The target is a DRBM domain-containing protein from Rhizoctonia solani.

Target sequence: MVRRYILNQAGESVDTFPWVQAFEAWAQRTRTTYNWSHAEHSNTSARWSATATFETHRITGYGQNKKQAERDAVIKIEKAGILYI

Starting minibinder sequence: NKREELRRQFRRSLQYFFFFKGQYEKVEQQIREVIEKLQNGEPQTQQERQQLEQKLEDLLGNRENAKFSAKYYLQKALRQLRQQ

Folding the sequences together gives this model.
Amino acid sequence: MVRRYILNQAGESVDTFPWVQAFEAWAQRTRTTYNWSHAEHSNTSARWSATATFETHRITGYGQNKKQAERDAVIKIEKAGILYI
Amino acid sequence: NKREELRRQFRRSLQYFFFFKGQYEKVEQQIREVIEKLQNGEPQTQQERQQLEQKLEDLLGNRENAKFSAKYYLQKALRQLRQQ
């Protein structure tokens, strides 16, 4: 029986929590393969997107750089409640 | 250069280890607080008791998750140290 997995275990502030690193740990624990795909969107003021692909999911985040876009994607993953263990 | 990059990677992984160790400790404290409420008879209804018992179950799972995350980053830091 699988259980819902929460990345932000102690309820830390969204701004201080290491989202991408928590997601990496979950993927390693569950032996889940994931990939990032990045794109630069110069026609919308040099913004970046990062798309996480894993299992049946494709989740895209946005930010001023690749790291912020990845962080945004992982926050969306947490909000979607799609991680299990 | 390569040595400086490895040192930065090691320090970063170690910082994440300490972060998730702190998460483990915070969740442990939350567990103690819920157990104390259950032991002291704080819930007045069956519904309140069931909500606390569910919270405890969730916290036990969260504690295990934080423990694994800390272990993962400690092991990563040790691998990076060996590369130096």

All structures and effects on binding described here come from computation, and none has been tested by experiment.

The first mutant, Asn65Pro in the binder's second helix, is predicted to impair binding severely. Asn65 lies against the target's Tyr5 and Gln9 and hydrogen bonds to its Arg29, whereas proline retains only the Tyr5 contact. The binder's Gln23 and Asn62 also lose their hydrogen bonds to the target backbone. Proline has no polar side chain and tends to distort helices, and either property could contribute. The starting sequence remains the working design.

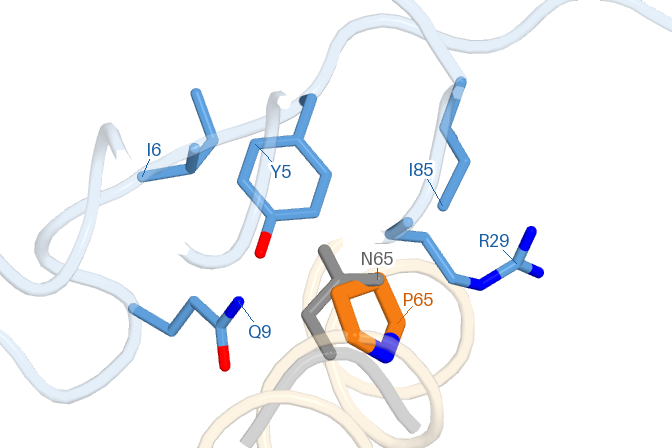
Asn65Pro with target Tyr5, Gln9 and Arg29, showing the old side chain in gray, the new one in orange and target residues in blue. In every panel, a dashed line is a polar contact in that particular model; the description keeps to bonds found in a majority of the models.

With Phe20Met, in the first helix, computed binding is essentially unchanged. The phenyl ring rests on the target's Phe17, Pro18 and Ala22, and methionine keeps only Ala22. A flexible nonpolar chain appears to be an adequate substitute on this hydrophobic patch, but it offers no advantage and is not adopted.

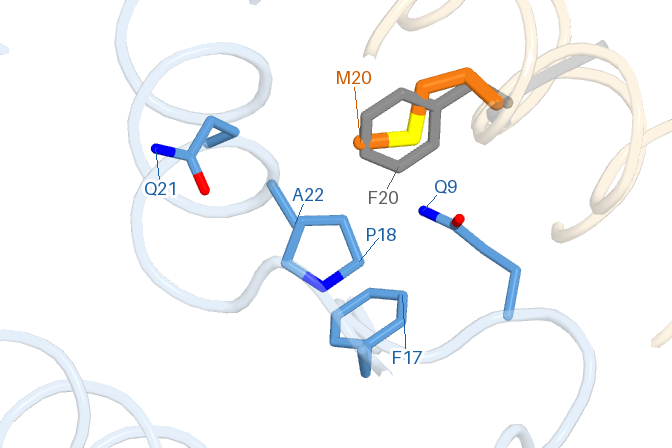
Phe20Met beside target Phe17, Pro18 and Ala22.

The mutant Phe68Trp/Tyr73Trp is predicted to improve binding. Both positions lie on the second helix and face a helix of the target. Trp68 lies against target Arg29, as phenylalanine did. Trp73 preserves the tyrosine's contact with target Gln21 and the hydrogen bond to its backbone, while exchanging a hydrogen bond to target Glu24 for packing against that residue. The broader indole rings may cover these long side chains more fully, although the gain cannot be assigned to either edit alone. This mutant becomes the working design.

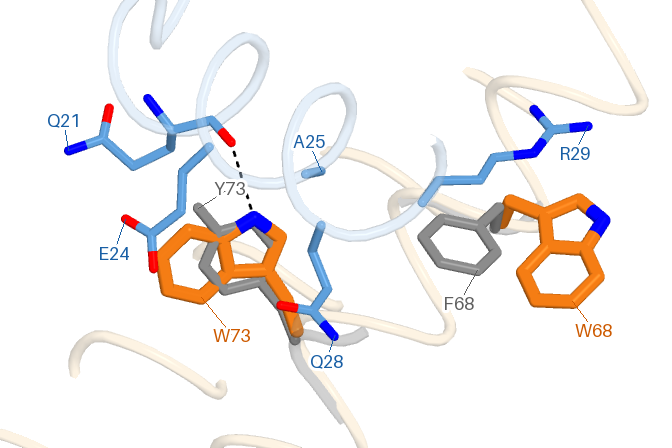
Phe68Trp/Tyr73Trp with target Gln21, Glu24, Ala25, Gln28 and Arg29.

Phe20Tyr is computed to be strongly unfavorable. In the working design, Phe20 sits against the target's Phe17, Pro18, Gln21 and Ala22, but tyrosine only grazes them. The binder's Gln23, Lys26 and Val27 also lose contacts with the target loop spanning Gln9 to Glu12. Since methionine is tolerated, the likely difficulty is the added hydroxyl, which lengthens a rigid ring and brings a polar group into a largely nonpolar site. Phe20 is retained.

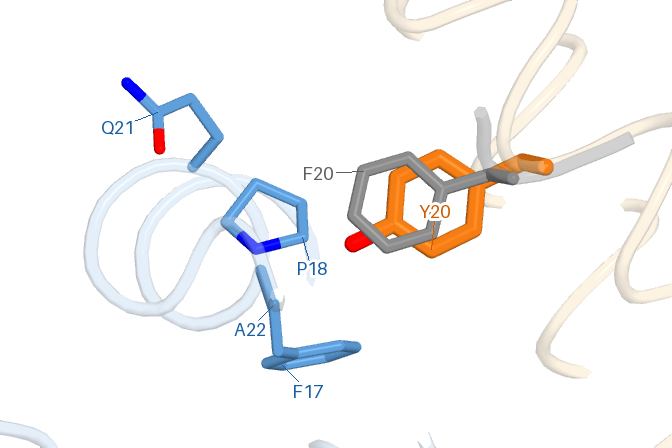
Phe20Tyr among target Phe17, Pro18, Gln21 and Ala22.

Phe20Leu leaves predicted binding about where it was. Leucine reaches only target Pro18, and elsewhere the binder's Ser69 gains a hydrogen bond to target Tyr5. Together with the methionine result, this suggests that position 20 needs nonpolar character more than an aromatic ring. The edit is not carried forward.

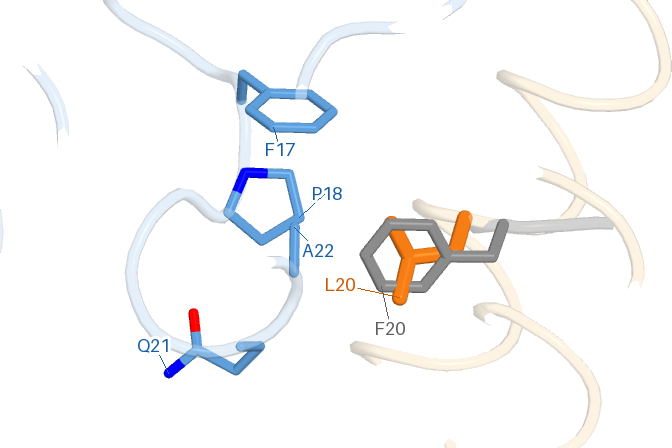
Phe20Leu next to target Phe17, Pro18, Gln21 and Ala22.

The mutant Glu64Ser/Lys76Glu is less likely to bind, by the model. Position 64, on the second helix, makes only marginal contact with target Arg29 as either residue. Farther along that helix, Lys76 forms a salt bridge with target Glu24, and its replacement finds no stable partner. Placing a negative charge near Glu24 is the more evident explanation, though removing one near Arg29 may also matter. Both edits are discarded.

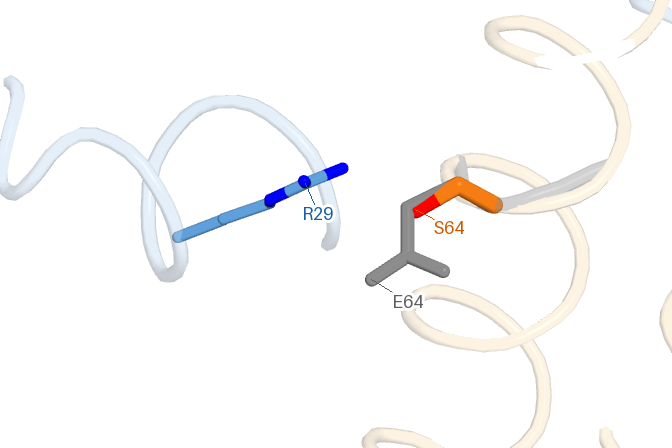
The Glu64Ser edit near target Arg29.

Computed binding goes down sharply with Asn65Gln. The amide, now one methylene farther out, hydrogen bonds to target Tyr5 and the backbone of target Ile6, but gives up Gln9 and Arg29. The binder's Phe20 and Lys26 lose some of their packing as well. The new hydrogen bonds evidently do not compensate, which suggests that this site depends on the exact reach of the amide. Asn65 stays.

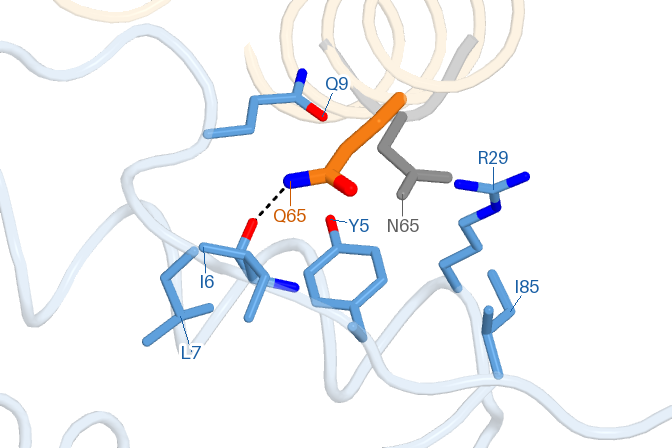
Asn65Gln with target Tyr5, Ile6, Gln9 and Arg29.

Tyr16Met, on the first helix, is computed to be neutral. Methionine keeps the tyrosine's contacts with target Pro18 and Gln21 but loses the hydrogen bond to Gln21, and the binder's Phe20 slips off Pro18. Covering the surface here seems to matter more than the polar interaction. The working design is unchanged.

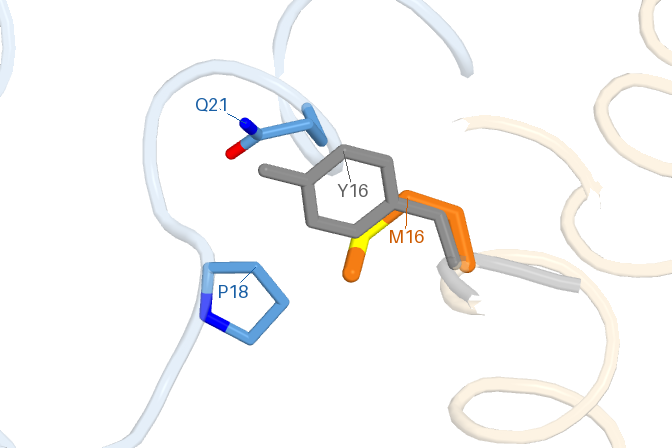
Tyr16Met against target Pro18 and Gln21.

Ser69Thr is computed to be favorable. From the second helix, serine only brushes the target's Tyr5, Gln9 and Ala25, whereas threonine settles against Ala25. Its extra methyl group probably fills a small gap over the alanine, adding nonpolar contact with little bulk while keeping the hydroxyl. Thr69 joins the two tryptophans in the working design.

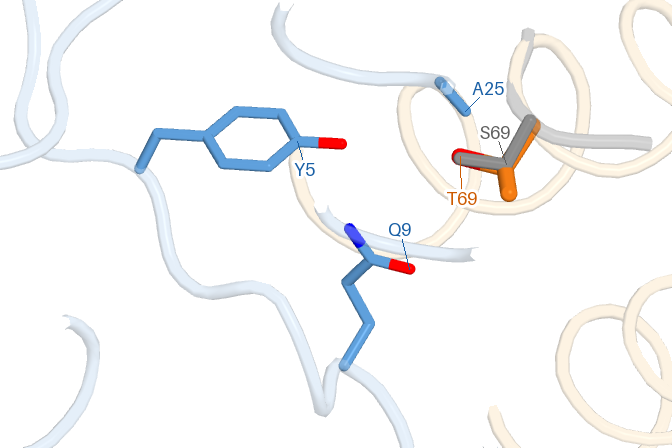
Ser69Thr with target Tyr5, Gln9 and Ala25.

Asn65Met/Trp68Ala is predicted to impair binding greatly. Methionine still touches target Tyr5 and Gln9 but cannot replace the hydrogen bond to Arg29. Trp68 covers the target's Ala25, Gln28 and Arg29 in the working design, and alanine retains only Arg29. The pair thus removes both a polar link and a broad packing surface around the same arginine. Their separate costs are unknown, and neither edit is kept.

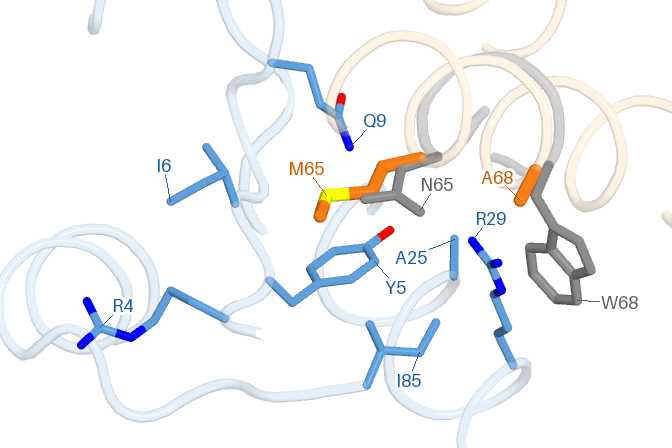
Asn65Met/Trp68Ala with target Tyr5, Gln9, Ala25 and Arg29.

For Gln23Met/Thr69Ser, computed binding goes down. On the first helix, Gln23 contacts only target Ala10, while methionine spreads across Asn8, Gln9, Ala10, Glu12 and Phe17. Serine at position 69 gives up the close fit against target Ala25. Because this reverses an edit that is favorable on its own, it is the likely source of the decline, which the wider reach of methionine fails to offset. The mutant is set aside.

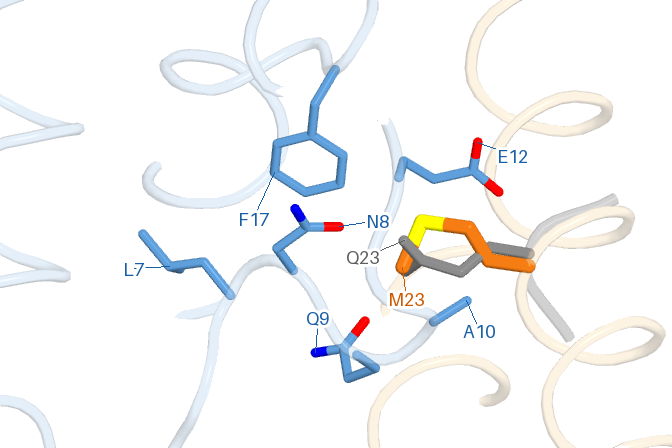
The Gln23Met edit with target Asn8, Gln9, Ala10, Glu12 and Phe17.

Tyr16Phe makes no appreciable difference to predicted binding. The ring stays against target Pro18 and Gln21, and only the hydrogen bond to Gln21 disappears. This agrees with the methionine result and indicates that the hydroxyl is dispensable. With nothing gained, the working design keeps Tyr16.

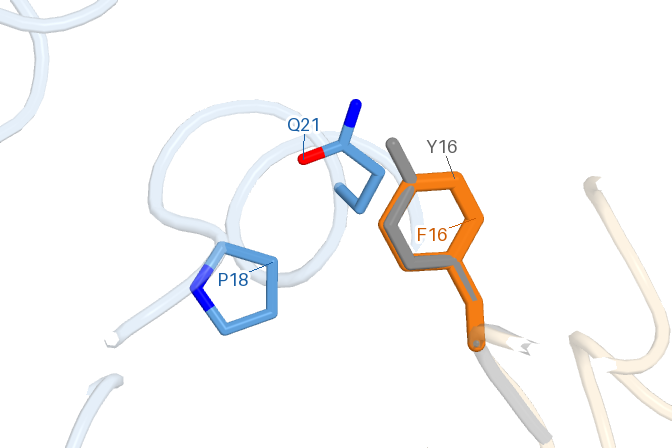
Tyr16Phe beside target Pro18 and Gln21.

The mutant Thr69Trp/Tyr72Ile is far less likely to bind, by the model. It yields no reliable bound arrangement, so its contacts cannot be described. In the working design, Thr69 fits against target Ala25, while Tyr72, a helical turn away, lies across the target's Glu24, Ala25 and Gln28 and hydrogen bonds to Glu24. Tryptophan may be too large for the space at position 69, and isoleucine lacks both the ring and the hydroxyl of tyrosine. Either could be responsible, and both are dropped.

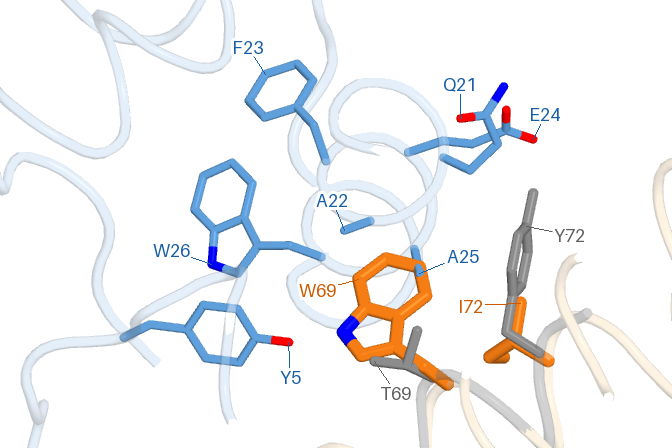
Thr69Trp/Tyr72Ile laid onto the earlier design's pose, with target Tyr5, Gln21, Glu24 and Ala25.

Phe19Val/Asn65Tyr is computed to be unfavorable. On the first helix, Phe19 contacts the target's Glu12, Phe17 and Pro18, of which the shorter valine reaches only Pro18. Tyr65 keeps target Tyr5 and extends to Ile85 and Arg3, hydrogen bonding to the latter, but leaves Gln9 and Arg29. The binder's Gln23 and Ala66 gain hydrogen bonds to target Gln9, yet the mutant is still not worth keeping. Blame cannot be divided between the edits, although every replacement of Asn65 loses the Arg29 hydrogen bond and occurs in a mutant with weaker predicted binding.

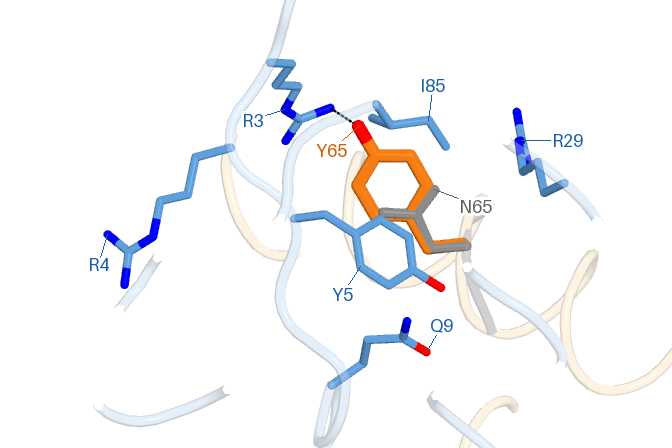
The Asn65Tyr edit with target Arg3, Tyr5, Gln9, Arg29 and Ile85.

Ala66Phe, on the second helix, is predicted to impair binding. Alanine scarcely reaches target Gln9, whereas the ring presses against both Gln9 and Ala10. Although the binder's Asn65 gains a hydrogen bond to Gln9, its Gln23 loses Ala10 and its Val27 loses both loop residues. The ring appears to take over surface already served by the first helix, displacing existing contacts as it makes new ones. Ala66 is retained.

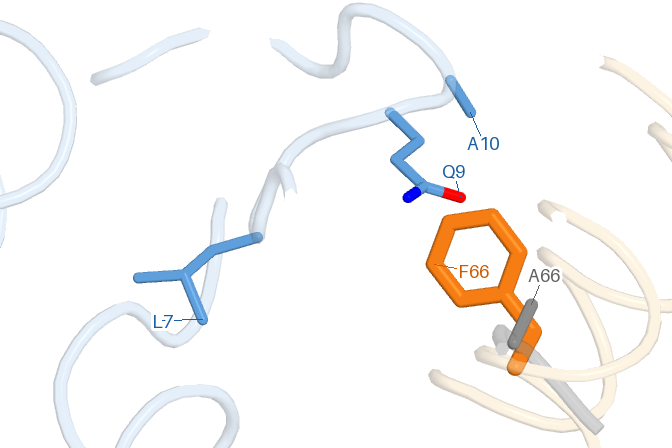
Ala66Phe against target Gln9 and Ala10.

With Gln23Met/Trp73Tyr, computed binding holds steady. Methionine again spreads over the target loop and Phe17. Tyr73 keeps the contact with target Gln21 and the bond to its backbone, and recovers the hydrogen bond to target Glu24. Unless the edits cancel, both are tolerated, which supports attributing the decline of Gln23Met/Thr69Ser to the serine. It also hints that Trp68 supplies much of the benefit of the tryptophan pair, although no mutant isolates it. The working design stands.

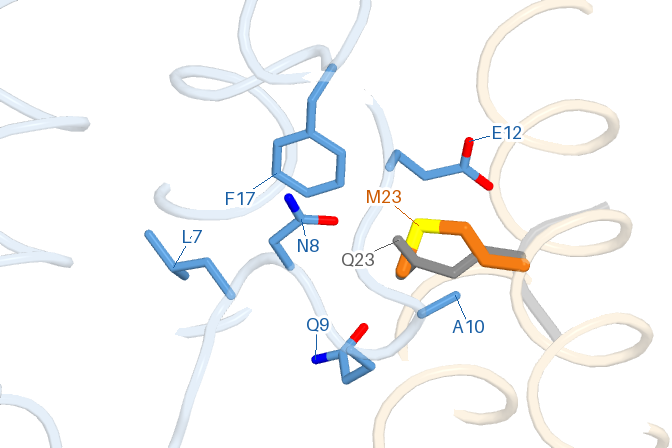
The Gln23Met edit alongside target Asn8, Gln9, Ala10, Glu12 and Phe17.

Gln23Asn/Gln30Lys, both on the first helix, is likewise computed to be neutral. Asn23 replaces simple contact with target Ala10 by hydrogen bonds to its backbone and to target Gln9, and Lys30 preserves the glutamine's bond to the Ala10 backbone. Meanwhile, the binder's Asn62 loses its bond to the Gln9 backbone. The polar contacts around this loop seem to be redistributed without net benefit, and the edits are not adopted.

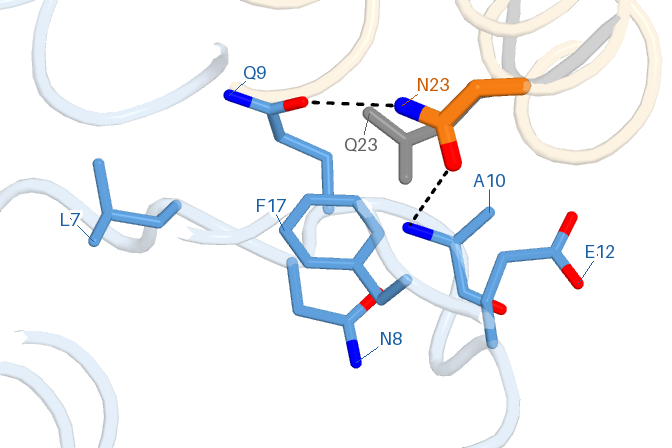
The Gln23Asn edit with target Gln9 and Ala10.

Predicted binding is little affected by Lys26Leu. This first-helix lysine touches target Ala10 and forms a salt bridge with target Glu12, while leucine lies against both without the charge. The binder's Gln23 also trades its Ala10 contact for a hydrogen bond to the backbone of target Gln9. The salt bridge appears replaceable by packing, perhaps because ion pairs exposed to water often contribute little. Lys26 remains in place.

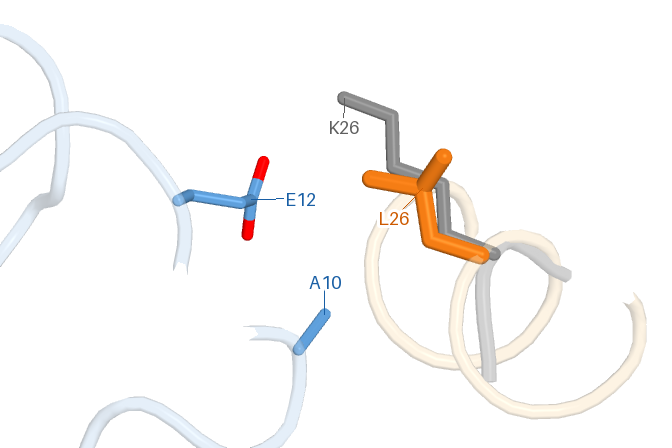
Lys26Leu beside target Ala10 and Glu12.

Ala66Val neither raises nor lowers computed binding appreciably. Like alanine, valine only skims target Gln9, although the binder's Val27 loses its contact with that residue and its Phe20 loses target Gln21. Compared with the phenylalanine result, this suggests room for a modest side chain at position 66 but no reward for it. The edit is not kept.

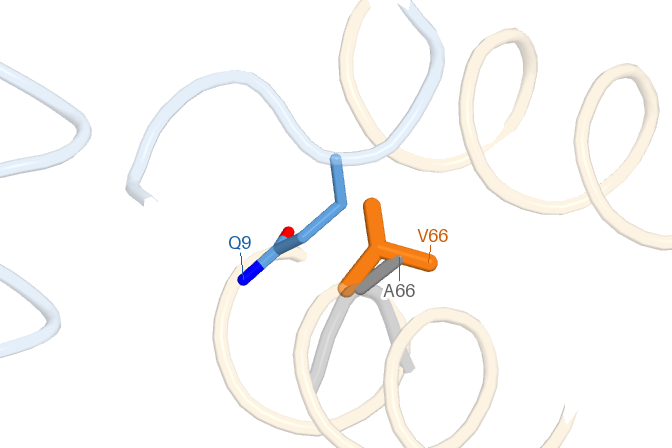
Ala66Val near target Gln9.

The best design overall therefore carries Phe68Trp/Ser69Thr/Tyr73Trp. It is predicted to bind better than the starting sequence, and its interface is modeled with confidence.

Final sequence: NKREELRRQFRRSLQYFFFFKGQYEKVEQQIREVIEKLQNGEPQTQQERQQLEQKLEDLLGNRENAKWTAKYWLQKALRQLRQQ

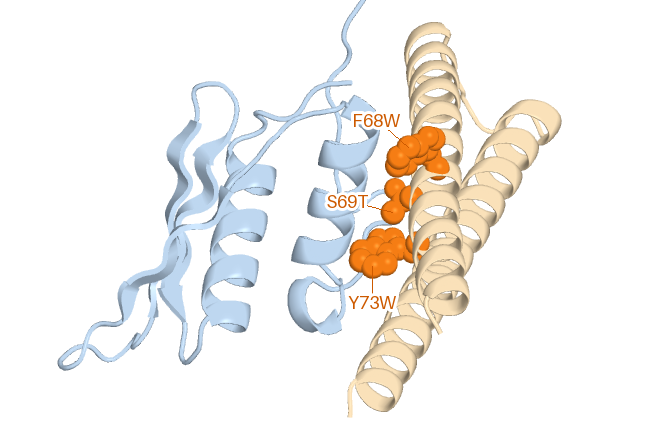
The whole final complex, with the target in pale blue, the binder in pale orange and the side chains that differ from the start as orange spheres.

Against the target helix running through Gln21 to Arg29, the predictions favor broad aromatic side chains around a small, closely fitting one. On the binder's second helix, this means tryptophan at 68, tyrosine at 72 and tryptophan or tyrosine at 73, with threonine at 69 over target Ala25. They also favor asparagine at 65, linking the target's Tyr5, Gln9 and Arg29, and lysine at 76, opposite target Glu24. The evidence for positions 68, 72, 73 and 76 comes only from paired edits.

On the binder's first helix, the predictions favor nonpolar cover for the target's Phe17 and Pro18: phenylalanine, leucine or methionine at 20, tyrosine, phenylalanine or methionine at 16, and probably a large side chain at 19. Positions 23, 26 and 30, which face the target loop around Ala10, appear more permissive, and position 66 is best kept small. The predictions argue against tyrosine at 20, any of the tested replacements for Asn65 and a bulky ring at 66. Less certainly, they also disfavor a large residue at 69, loss of the rings at 68 or 72, and a negative charge facing target Glu24.